Interviewer: Which surface of the target does the binder cover?

Designer: A patch of strands, loops and helix with both aromatic and polar side chains, on riboflavin kinase from an unclassified Candidatus Bathyarchaeota archaeon. Every structure and outcome here is computed, and none is measured.

Interviewer: The target sequence is: MREELRTNLLVVRGKVFTGSGEGGKFVRLLWFRRQVKEKLNFDPYPGTLNLFLEDEDAQSLMDLYGEGLGFKIKPKDGFCSGRLYRALIADAVHGAVIKPCIPNYPRNILEIIAPVHLRSFINLRDGDVVEVKIWFR

The binder, a nanobody, starts as: DVQLVESGGGLVQAGGSLRLSCAASGFTFNDYFMYWGRQAPGKGREWVSGVNADGSMTAYASSVKGRFTISRDNAKNTLYLQMNNLKPEDTALYYCARYNDSNFLDNYWGQGTQVTVSS

Computed backbone of the complex, before any changes:
């Protein structure tokens, strides 16, 4: 097992889609917001930007998710655990990828939080392709 | 309360076709991204295909692109998977699932329908 921490930068591209809206309710939870503030130093807009990824990018993410990197989210109230990874969205907005540690999480979906409403801030609509840079540290 | 019931599986020869259905109840079907997954014996679950709430955007695993077509009928609360040119490696338990956004709750899925493709 390597003792040195490796920092991996991954660049992915995904199509914007509208989710169920449940992510916005989750991001309002005080225990979650406190951990984002503590670990990443921003207050997230209560919503997620959801991207659908092509298989090559999805596979690259799956390889890195398994390395135990990023910031762990301690679960409360019956929720599963998860991880946060720093991200730069559209070379314009710093935020984070949320990866829930739930069984059978869809491999081709990337969920993003940020301090602003990304759709409004960078004028995104469903179907638009967005580049995201993600740091696995 | 949330219920997903898959049907349409069976035994088929390689090169054949099947159409799977998933009847949904207990939630507002039209609000959710829906997907199909499968699990072959001795393997982990594999994502197969997904479709957004209004059906305007679809996606496929590379292993099924060009052979499978996902669709939905929001008036009937039903998700479909048309599977053409089936191969023995497509043999699996196929299940539909309701995608939950990053609320760190488990996704909801049905019991599955068995597809067996013989050579």
């Amino acid at each position: 097992m390597r003792e040195e921490l490796r920092t991996n930068l991954l660049v992915v591209r995904g199509k914007v889609f509208t989710g169920s809206g449940e992510g916005g309710k989750f991001v309002r939870l005080l225990w979650f917001r406190r951990q984002v503030k503590e670990k990443l130093n921003f207050d997230p807009y209560p919503g997620t930007l959801n991207l659908f990824l092509e298989d090559e990018d999805a596979q690259s993410l799956m390889d890195l998710y398994g390395e135990g990197l990023g910031f762990k989210i301690k679960p409360k109230d019956g929720f599963c655990s998860g991880r946060l990874y720093r991200a730069l969205i559209a070379d314009a907005v710093h935020g984070a990828v949320i990866k829930p540690c739930i069984p059978n999480y869809p491999r081709n979906i990337l969920e993003i939080i940020a301090p602003v409403h990304l759709r409004s801030f960078i004028n995104l609509r469903d179907g638009d392709v967005v580049e995201v840079k993600i740091w696995f540290r | 309360d949330v219920q997903l019931v898959e049907s349409g599986g069976g035994l088929v020869q390689a090169g054949g076709s099947l159409r799977l259905s998933c009847a949904a109840s207990g939630f507002t079907f039209n609000d959710y991204f829906m997907y199909w997954g499968r699990q072959a014996p001795g393997k982990g679950r594999e994502w197969v295909s997904g479709v957004n709430a209004d059906g305007s955007m679809t996606a496929y695993a590379s292993s099924v692109k060009g052979r499978f077509t996902i669709s939905r009928d929001n008036a009937k609360n039903t998700l479909y998977l048309q599977m053409n040119n089936l191969k023995p490696e497509d043999t699996a338990l196929y299940y539909c699932a309701r995608y939950n956004d990053s609320n760190f709750l488990d996704n909801y899925w049905g019991q599955g329908t068995q597809v067996t493709v013989s050579s």

Numbering runs sequentially along each chain, without an antibody scheme. What does Tyr99 to Leu do in the binder's CDR3 loop?

Designer: Tyr99 rests against target Tyr105, Pro106 and Ile109 and hydrogen-bonds to Glu111. The mutant is expected to be a weaker binder. It has no reliable pose, but leucine probably cannot replace the ring's broad surface.

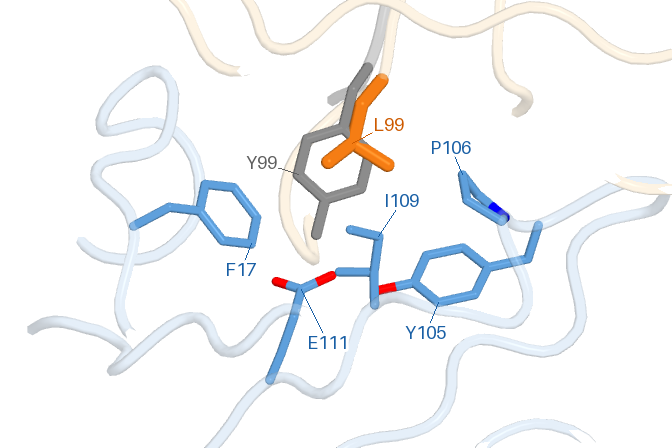
Binder Tyr99 to Leu, with the old side chain gray, the new one orange, and target residues including Tyr105, Pro106 and Glu111 blue. Throughout, dashed lines are the polar contacts of just the one model drawn; the discussion ignores those that don't recur across predictions.

Interviewer: What about Ala59 to Asp together with Tyr99 to Arg?

Designer: Ala59, in CDR2, touches target Phe52, and Tyr99 has the contacts just described. The modelled interface deteriorates sharply, with no dependable pose. Either new charge may sit poorly against nonpolar neighbours.

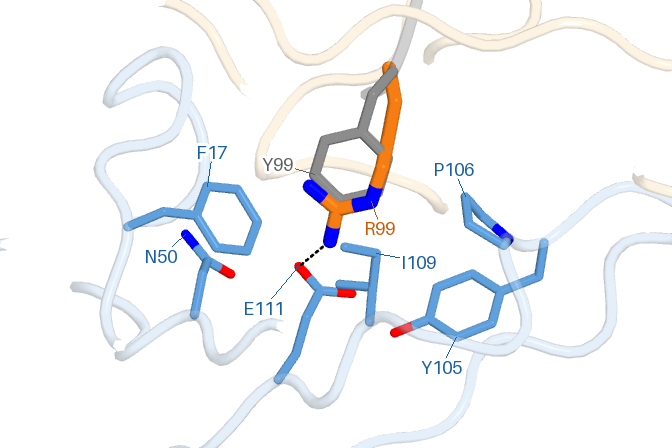
Binder Tyr99 to Arg beside target Tyr105, Ile109 and Glu111.

Interviewer: And Asn103 to Gly, in CDR3?

Designer: Asn103 lies against target Phe26. Predicted binding is about the same. Glycine only grazes that ring, and binder Ser102 loses its bonds to target Glu111, while binder Asp101 gains a backbone bond to target Gly23. These shifts may offset each other.

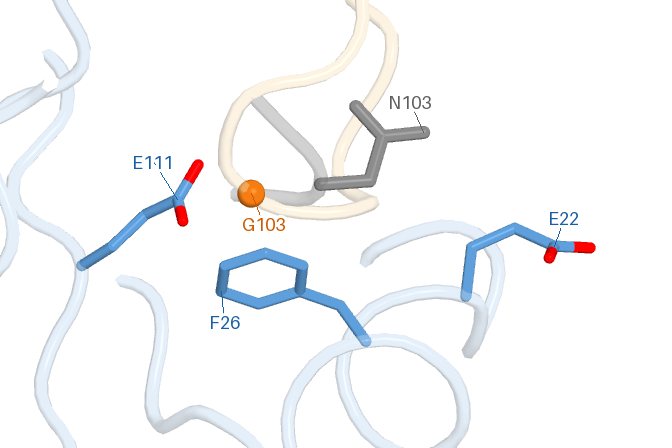
Binder Asn103 to Gly near target Glu22, Phe26 and Glu111.

Interviewer: How does Asn103 to Ala compare?

Designer: This swaps the amide beside target Phe26 for a shorter side chain, and the modelled interface holds roughly level. Alanine still reaches Phe26, suggesting the amide is dispensable. Neither mutation at 103 is kept.

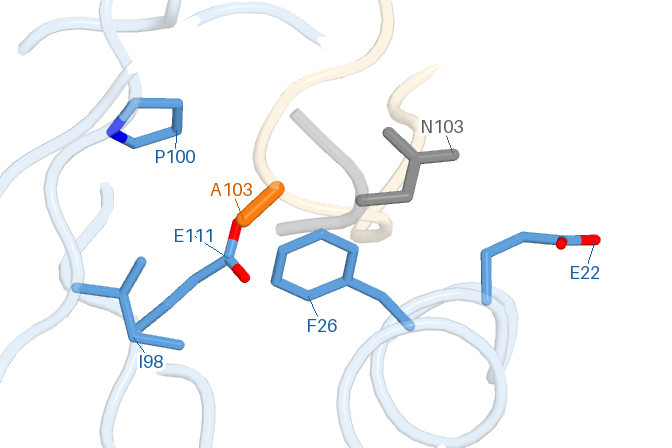
Binder Asn103 to Ala near target Phe26, Ile98 and Pro100.

Interviewer: What happens with Asp101 to His?

Designer: This CDR3 aspartate lies along target Gly19, Ser20 and Glu22, hydrogen-bonding to Ser20 and Gly21, close to the like charge of Glu111. A weaker binder is expected. The mutant cannot be placed with confidence; perhaps histidine is too bulky for this loop.

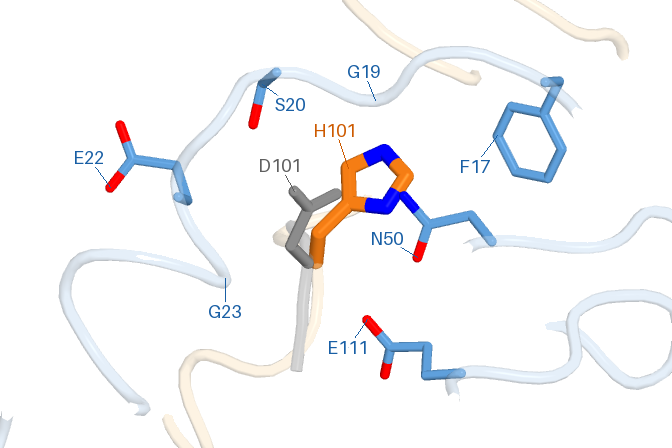
Binder Asp101 to His beside target Gly19, Ser20 and Glu111.

Interviewer: And Phe33 to Tyr, in CDR1?

Designer: Phe33 sits among target Phe17, Phe52 and Ile109. The modelled interface improves greatly, making this the best design so far. Tyrosine keeps those contacts, adds target Pro106 and Asn108, and hydrogen-bonds to Asn108. Its hydroxyl likely secures a polar partner at the edge of a hydrophobic patch.

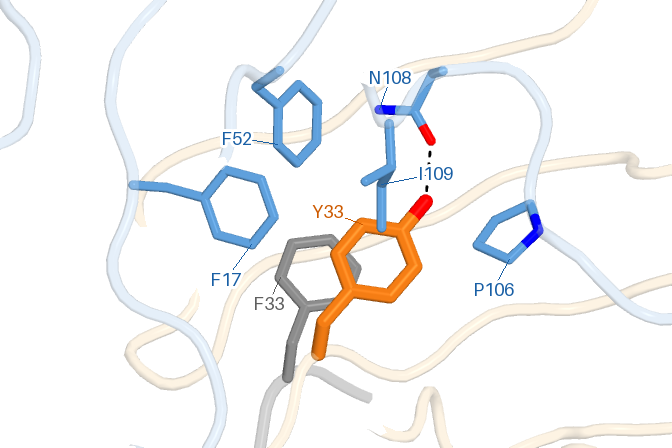
Binder Phe33 to Tyr among target Phe17, Phe52 and Asn108.

Interviewer: With Tyr33 in place, what does Gly50 to Ala do?

Designer: Gly50, in CDR2, just brushes target Phe52. The mutant is expected to be a much weaker binder. Alanine only skims target Phe52 and Asn108, and binder Ser102 loses a bond to target Glu111. The contacts do not really explain so large an effect.

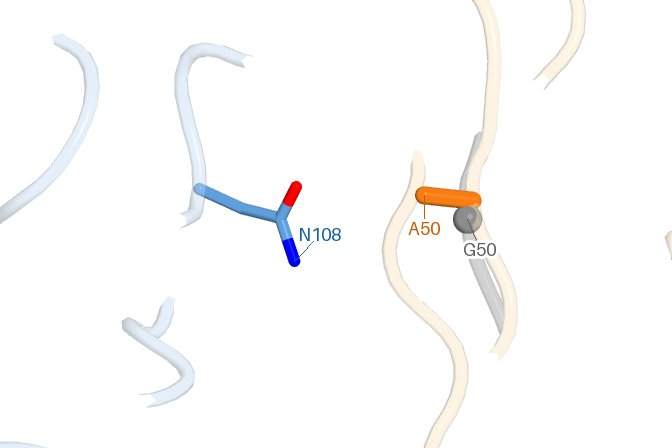
Binder Gly50 to Ala near target Asn108.

Interviewer: What about Tyr33 to Val?

Designer: Tyr33 spans the hydrophobic patch and bonds to target Asn108. With valine, the modelled interface deteriorates severely. Of its target partners only Phe17 remains, so the short branched side chain apparently lacks the reach.

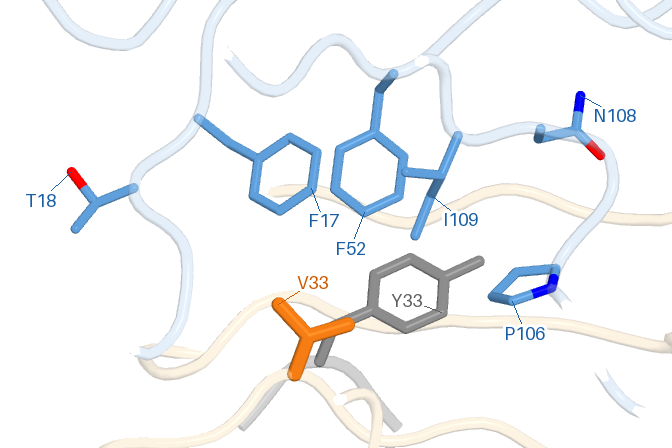
Binder Tyr33 to Val among target Phe17, Phe52 and Asn108.

Interviewer: And Met57 to Asn, in CDR2?

Designer: Met57 lies across target Lys15, Phe17 and Phe52. A far weaker binder is predicted, with no trustworthy pose. A short polar amide is probably a poor cover for those rings and the lysine's hydrocarbon stem.

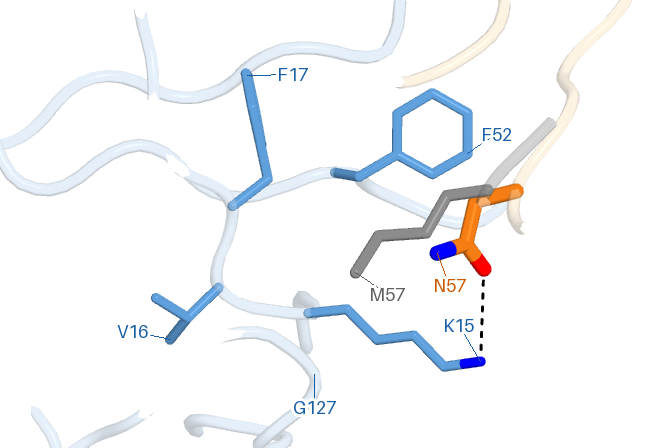
Binder Met57 to Asn beside target Lys15, Phe17 and Phe52.

Interviewer: What comes of Asp101 to Ser with Ser102 to Gly?

Designer: Asp101 bonds to target Ser20 and Gly21, and Ser102 to target Glu111. The modelled interface improves, and both mutations join Tyr33 in the best design so far. Ser101 hydrogen-bonds to target Thr48, Asn50 and Glu111, with backbone bonds to Ser20 and Gly23. Binder Gly102 keeps the backbone bond to Glu111. Less bulk and less negative charge near that glutamate may help, though neither mutation can be credited alone.

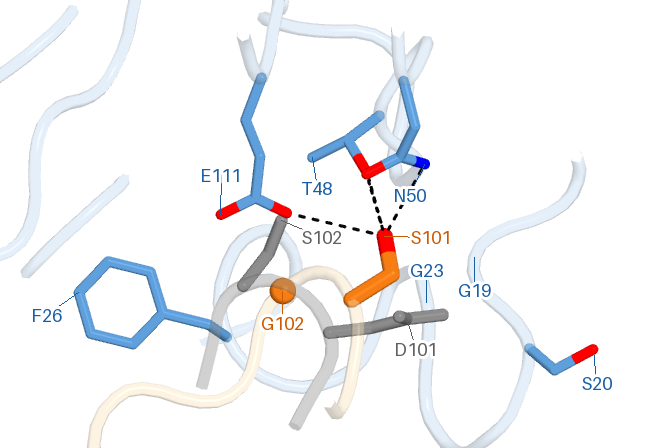
Binder Asp101 to Ser and Ser102 to Gly near target Ser20, Thr48, Asn50 and Glu111.

Interviewer: From there, how does Ser101 to Gly with Phe104 to Arg fare?

Designer: Ser101 holds that polar network, while Phe104, also in CDR3, nestles among target Phe26, Phe79, Ile98 and Pro100. This mutant is expected to bind more weakly. Gly101 makes little contact, and Arg104 touches target Phe79 and forms a salt bridge with Glu22. That bridge seemingly cannot repay the combined losses.

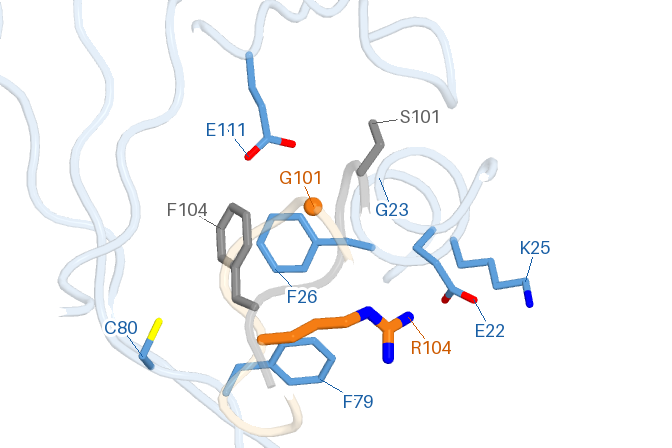
Binder Ser101 to Gly and Phe104 to Arg near target Glu22, Phe26 and Phe79.

Interviewer: What does Met57 to Trp do?

Designer: Met57 now touches target Lys15 and Phe52. The modelled interface deteriorates markedly. Tryptophan touches the same residues, and binder Ser101 loses its bond to target Glu111, so the contacts explain little. Given the asparagine result, the site may prefer a slim, flexible, nonpolar chain.

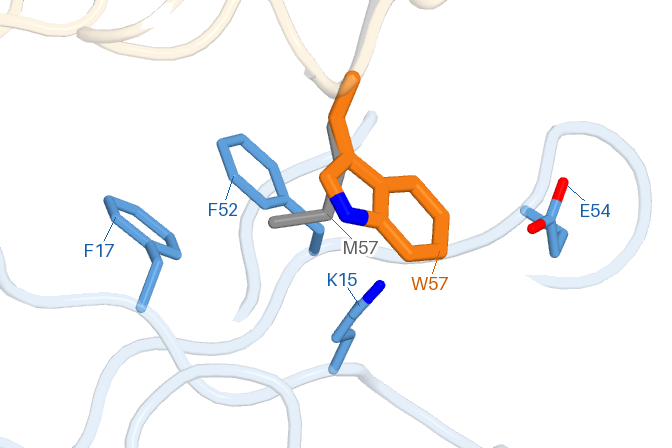
Binder Met57 to Trp beside target Lys15 and Phe52.

Interviewer: And Tyr99 to Asp with Phe104 to Arg?

Designer: Tyr99 now bonds to target Asn50 and Glu111 while resting on Tyr105, Pro106 and Ile109; binder Phe104 occupies its hydrophobic site. The expected result is a much weaker binder, without a reliable pose. Trading both rings for charges plausibly removes too much packing, but their shares cannot be separated.

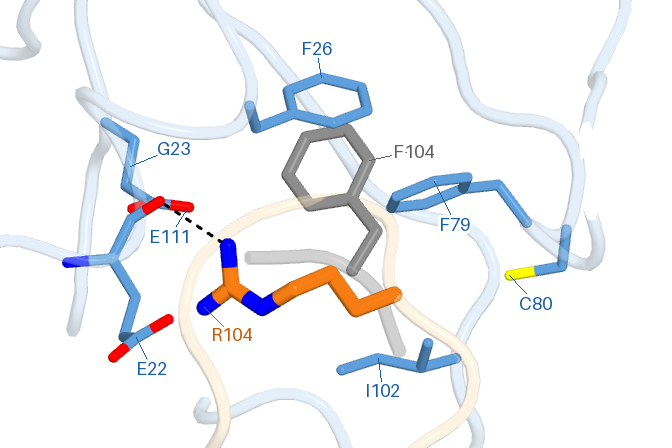
Binder Phe104 to Arg near target Glu22, Phe26 and Phe79.

Interviewer: What about Asp106 to Pro, in CDR3?

Designer: Asp106 has only glancing contact with target Ile102 and Asn104. The modelled interface deteriorates. The proline meets target Cys80, while distant contacts come and go. Its rigid backbone may shift how the binder sits.

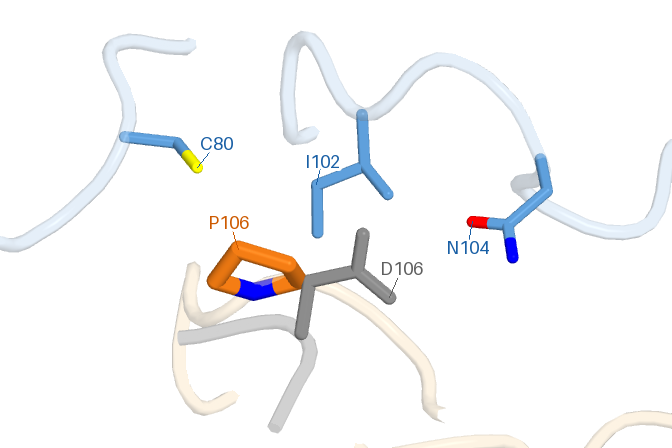
Binder Asp106 to Pro near target Cys80, Ile102 and Asn104.

Interviewer: How does Tyr99 to Trp turn out?

Designer: The tyrosine covers target Tyr105, Pro106 and Ile109 and bonds to Asn50 and Glu111. This mutant is expected to be a stronger binder and becomes the best design so far. Tryptophan touches all those residues, adds target Phe17 and hydrogen-bonds to Tyr105. The larger ring probably fills the site better, outweighing the lost tyrosine bonds.

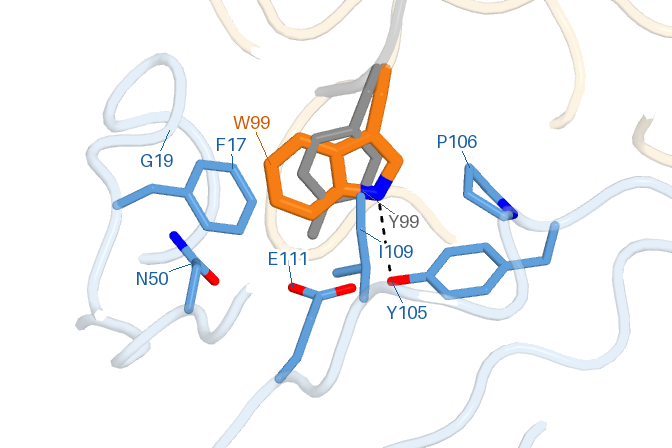
Binder Tyr99 to Trp among target Phe17, Tyr105, Pro106 and Ile109.

Interviewer: And Tyr35 to Ala, in CDR1?

Designer: Tyr35 leans on target Pro106. The modelled interface deteriorates badly. Alanine has no lasting target contact, binder Trp99 loses its bond to target Tyr105, and binder Arg45 leaves target Asn104. Tyr35 may therefore also brace its neighbours.

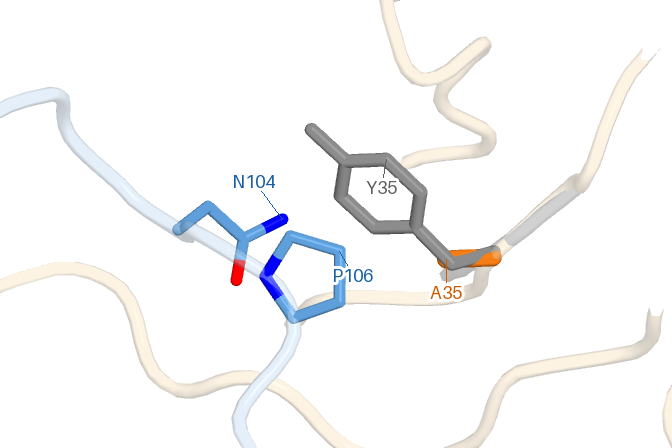
Binder Tyr35 to Ala near target Asn104 and Pro106.

Interviewer: What happens with Trp99 to Ile?

Designer: Trp99 stretches from target Phe17 to Tyr105 and Glu111. Predicted binding is far weaker. Isoleucine retains only target Tyr105 and Pro106. As with leucine, hydrophobicity seems insufficient without a broad ring.

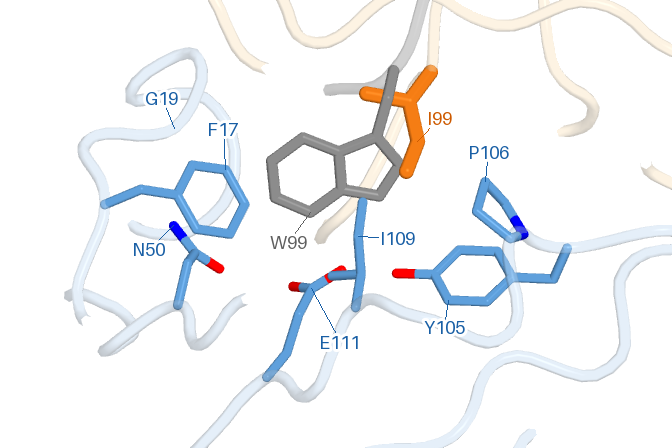
Binder Trp99 to Ile among target Phe17, Tyr105 and Pro106.

Interviewer: And Tyr35 to Ile with Asn103 to Ile?

Designer: Tyr35 rests on target Pro106, while Asn103 now scarcely reaches target Pro100 and Ile102. The modelled interface deteriorates steeply. Ile35 keeps the Pro106 contact and Ile103 meets target Glu22, Phe26 and Phe79, but binder Tyr33 loses target Asn108. That would fit a bracing role for Tyr35, although either mutation could be responsible.

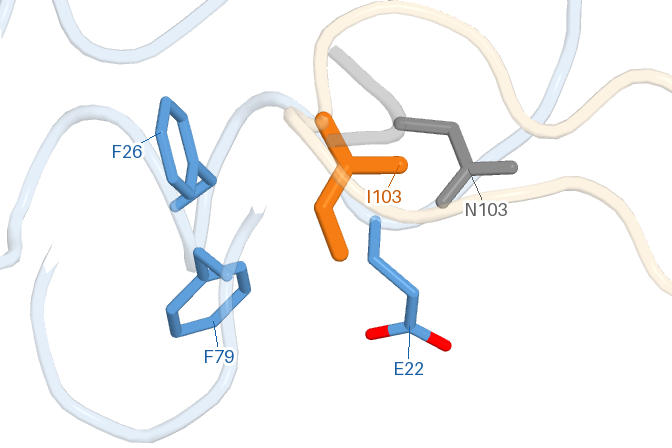
Binder Asn103 to Ile beside target Glu22, Phe26 and Phe79.

Interviewer: Which design is best overall?

Designer: The one combining Phe33 to Tyr, Tyr99 to Trp, Asp101 to Ser and Ser102 to Gly. It is expected to be a much stronger binder than the start, and its interface is confidently modelled.

Its sequence is: DVQLVESGGGLVQAGGSLRLSCAASGFTFNDYYMYWGRQAPGKGREWVSGVNADGSMTAYASSVKGRFTISRDNAKNTLYLQMNNLKPEDTALYYCARWNSGNFLDNYWGQGTQVTVSS

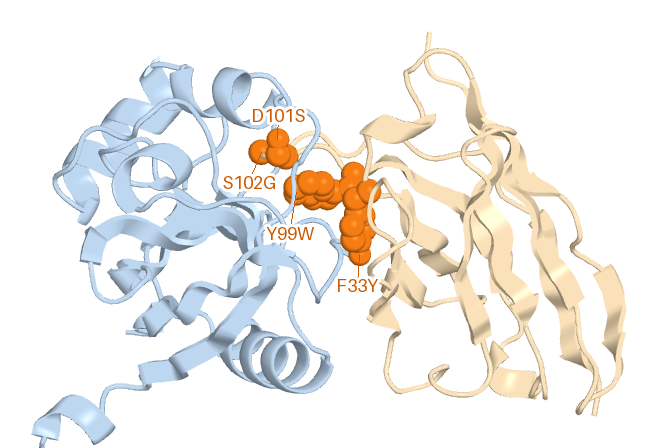
The whole final complex, with the target pale blue, the binder pale orange, and side chains that differ from the start as orange spheres.

Interviewer: So what does this target want from a binder?

Designer: The predictions favor aromatic rings over target Phe17, Pro106 and Ile109, ideally with a hydrogen bond attached: binder Tyr33 to target Asn108, and binder Trp99 to target Tyr105. They also favor keeping binder Tyr35 against target Pro106, flexible Met57 across target Lys15 and Phe52, and glycine at binder position 50.

In CDR3, the small Ser101 and Gly102 pair suits the surface around target Gly23 and Glu111. Binder Phe104 appears to suit target Phe26 and Phe79, though it is only replaced alongside other mutations. Binder position 103 tolerates glycine or alanine.

On the binder, the predictions argue against losing the rings at 33, 35 or 99, placing charges against the hydrophobic patches, asparagine or tryptophan at 57, histidine at 101, and proline at 106.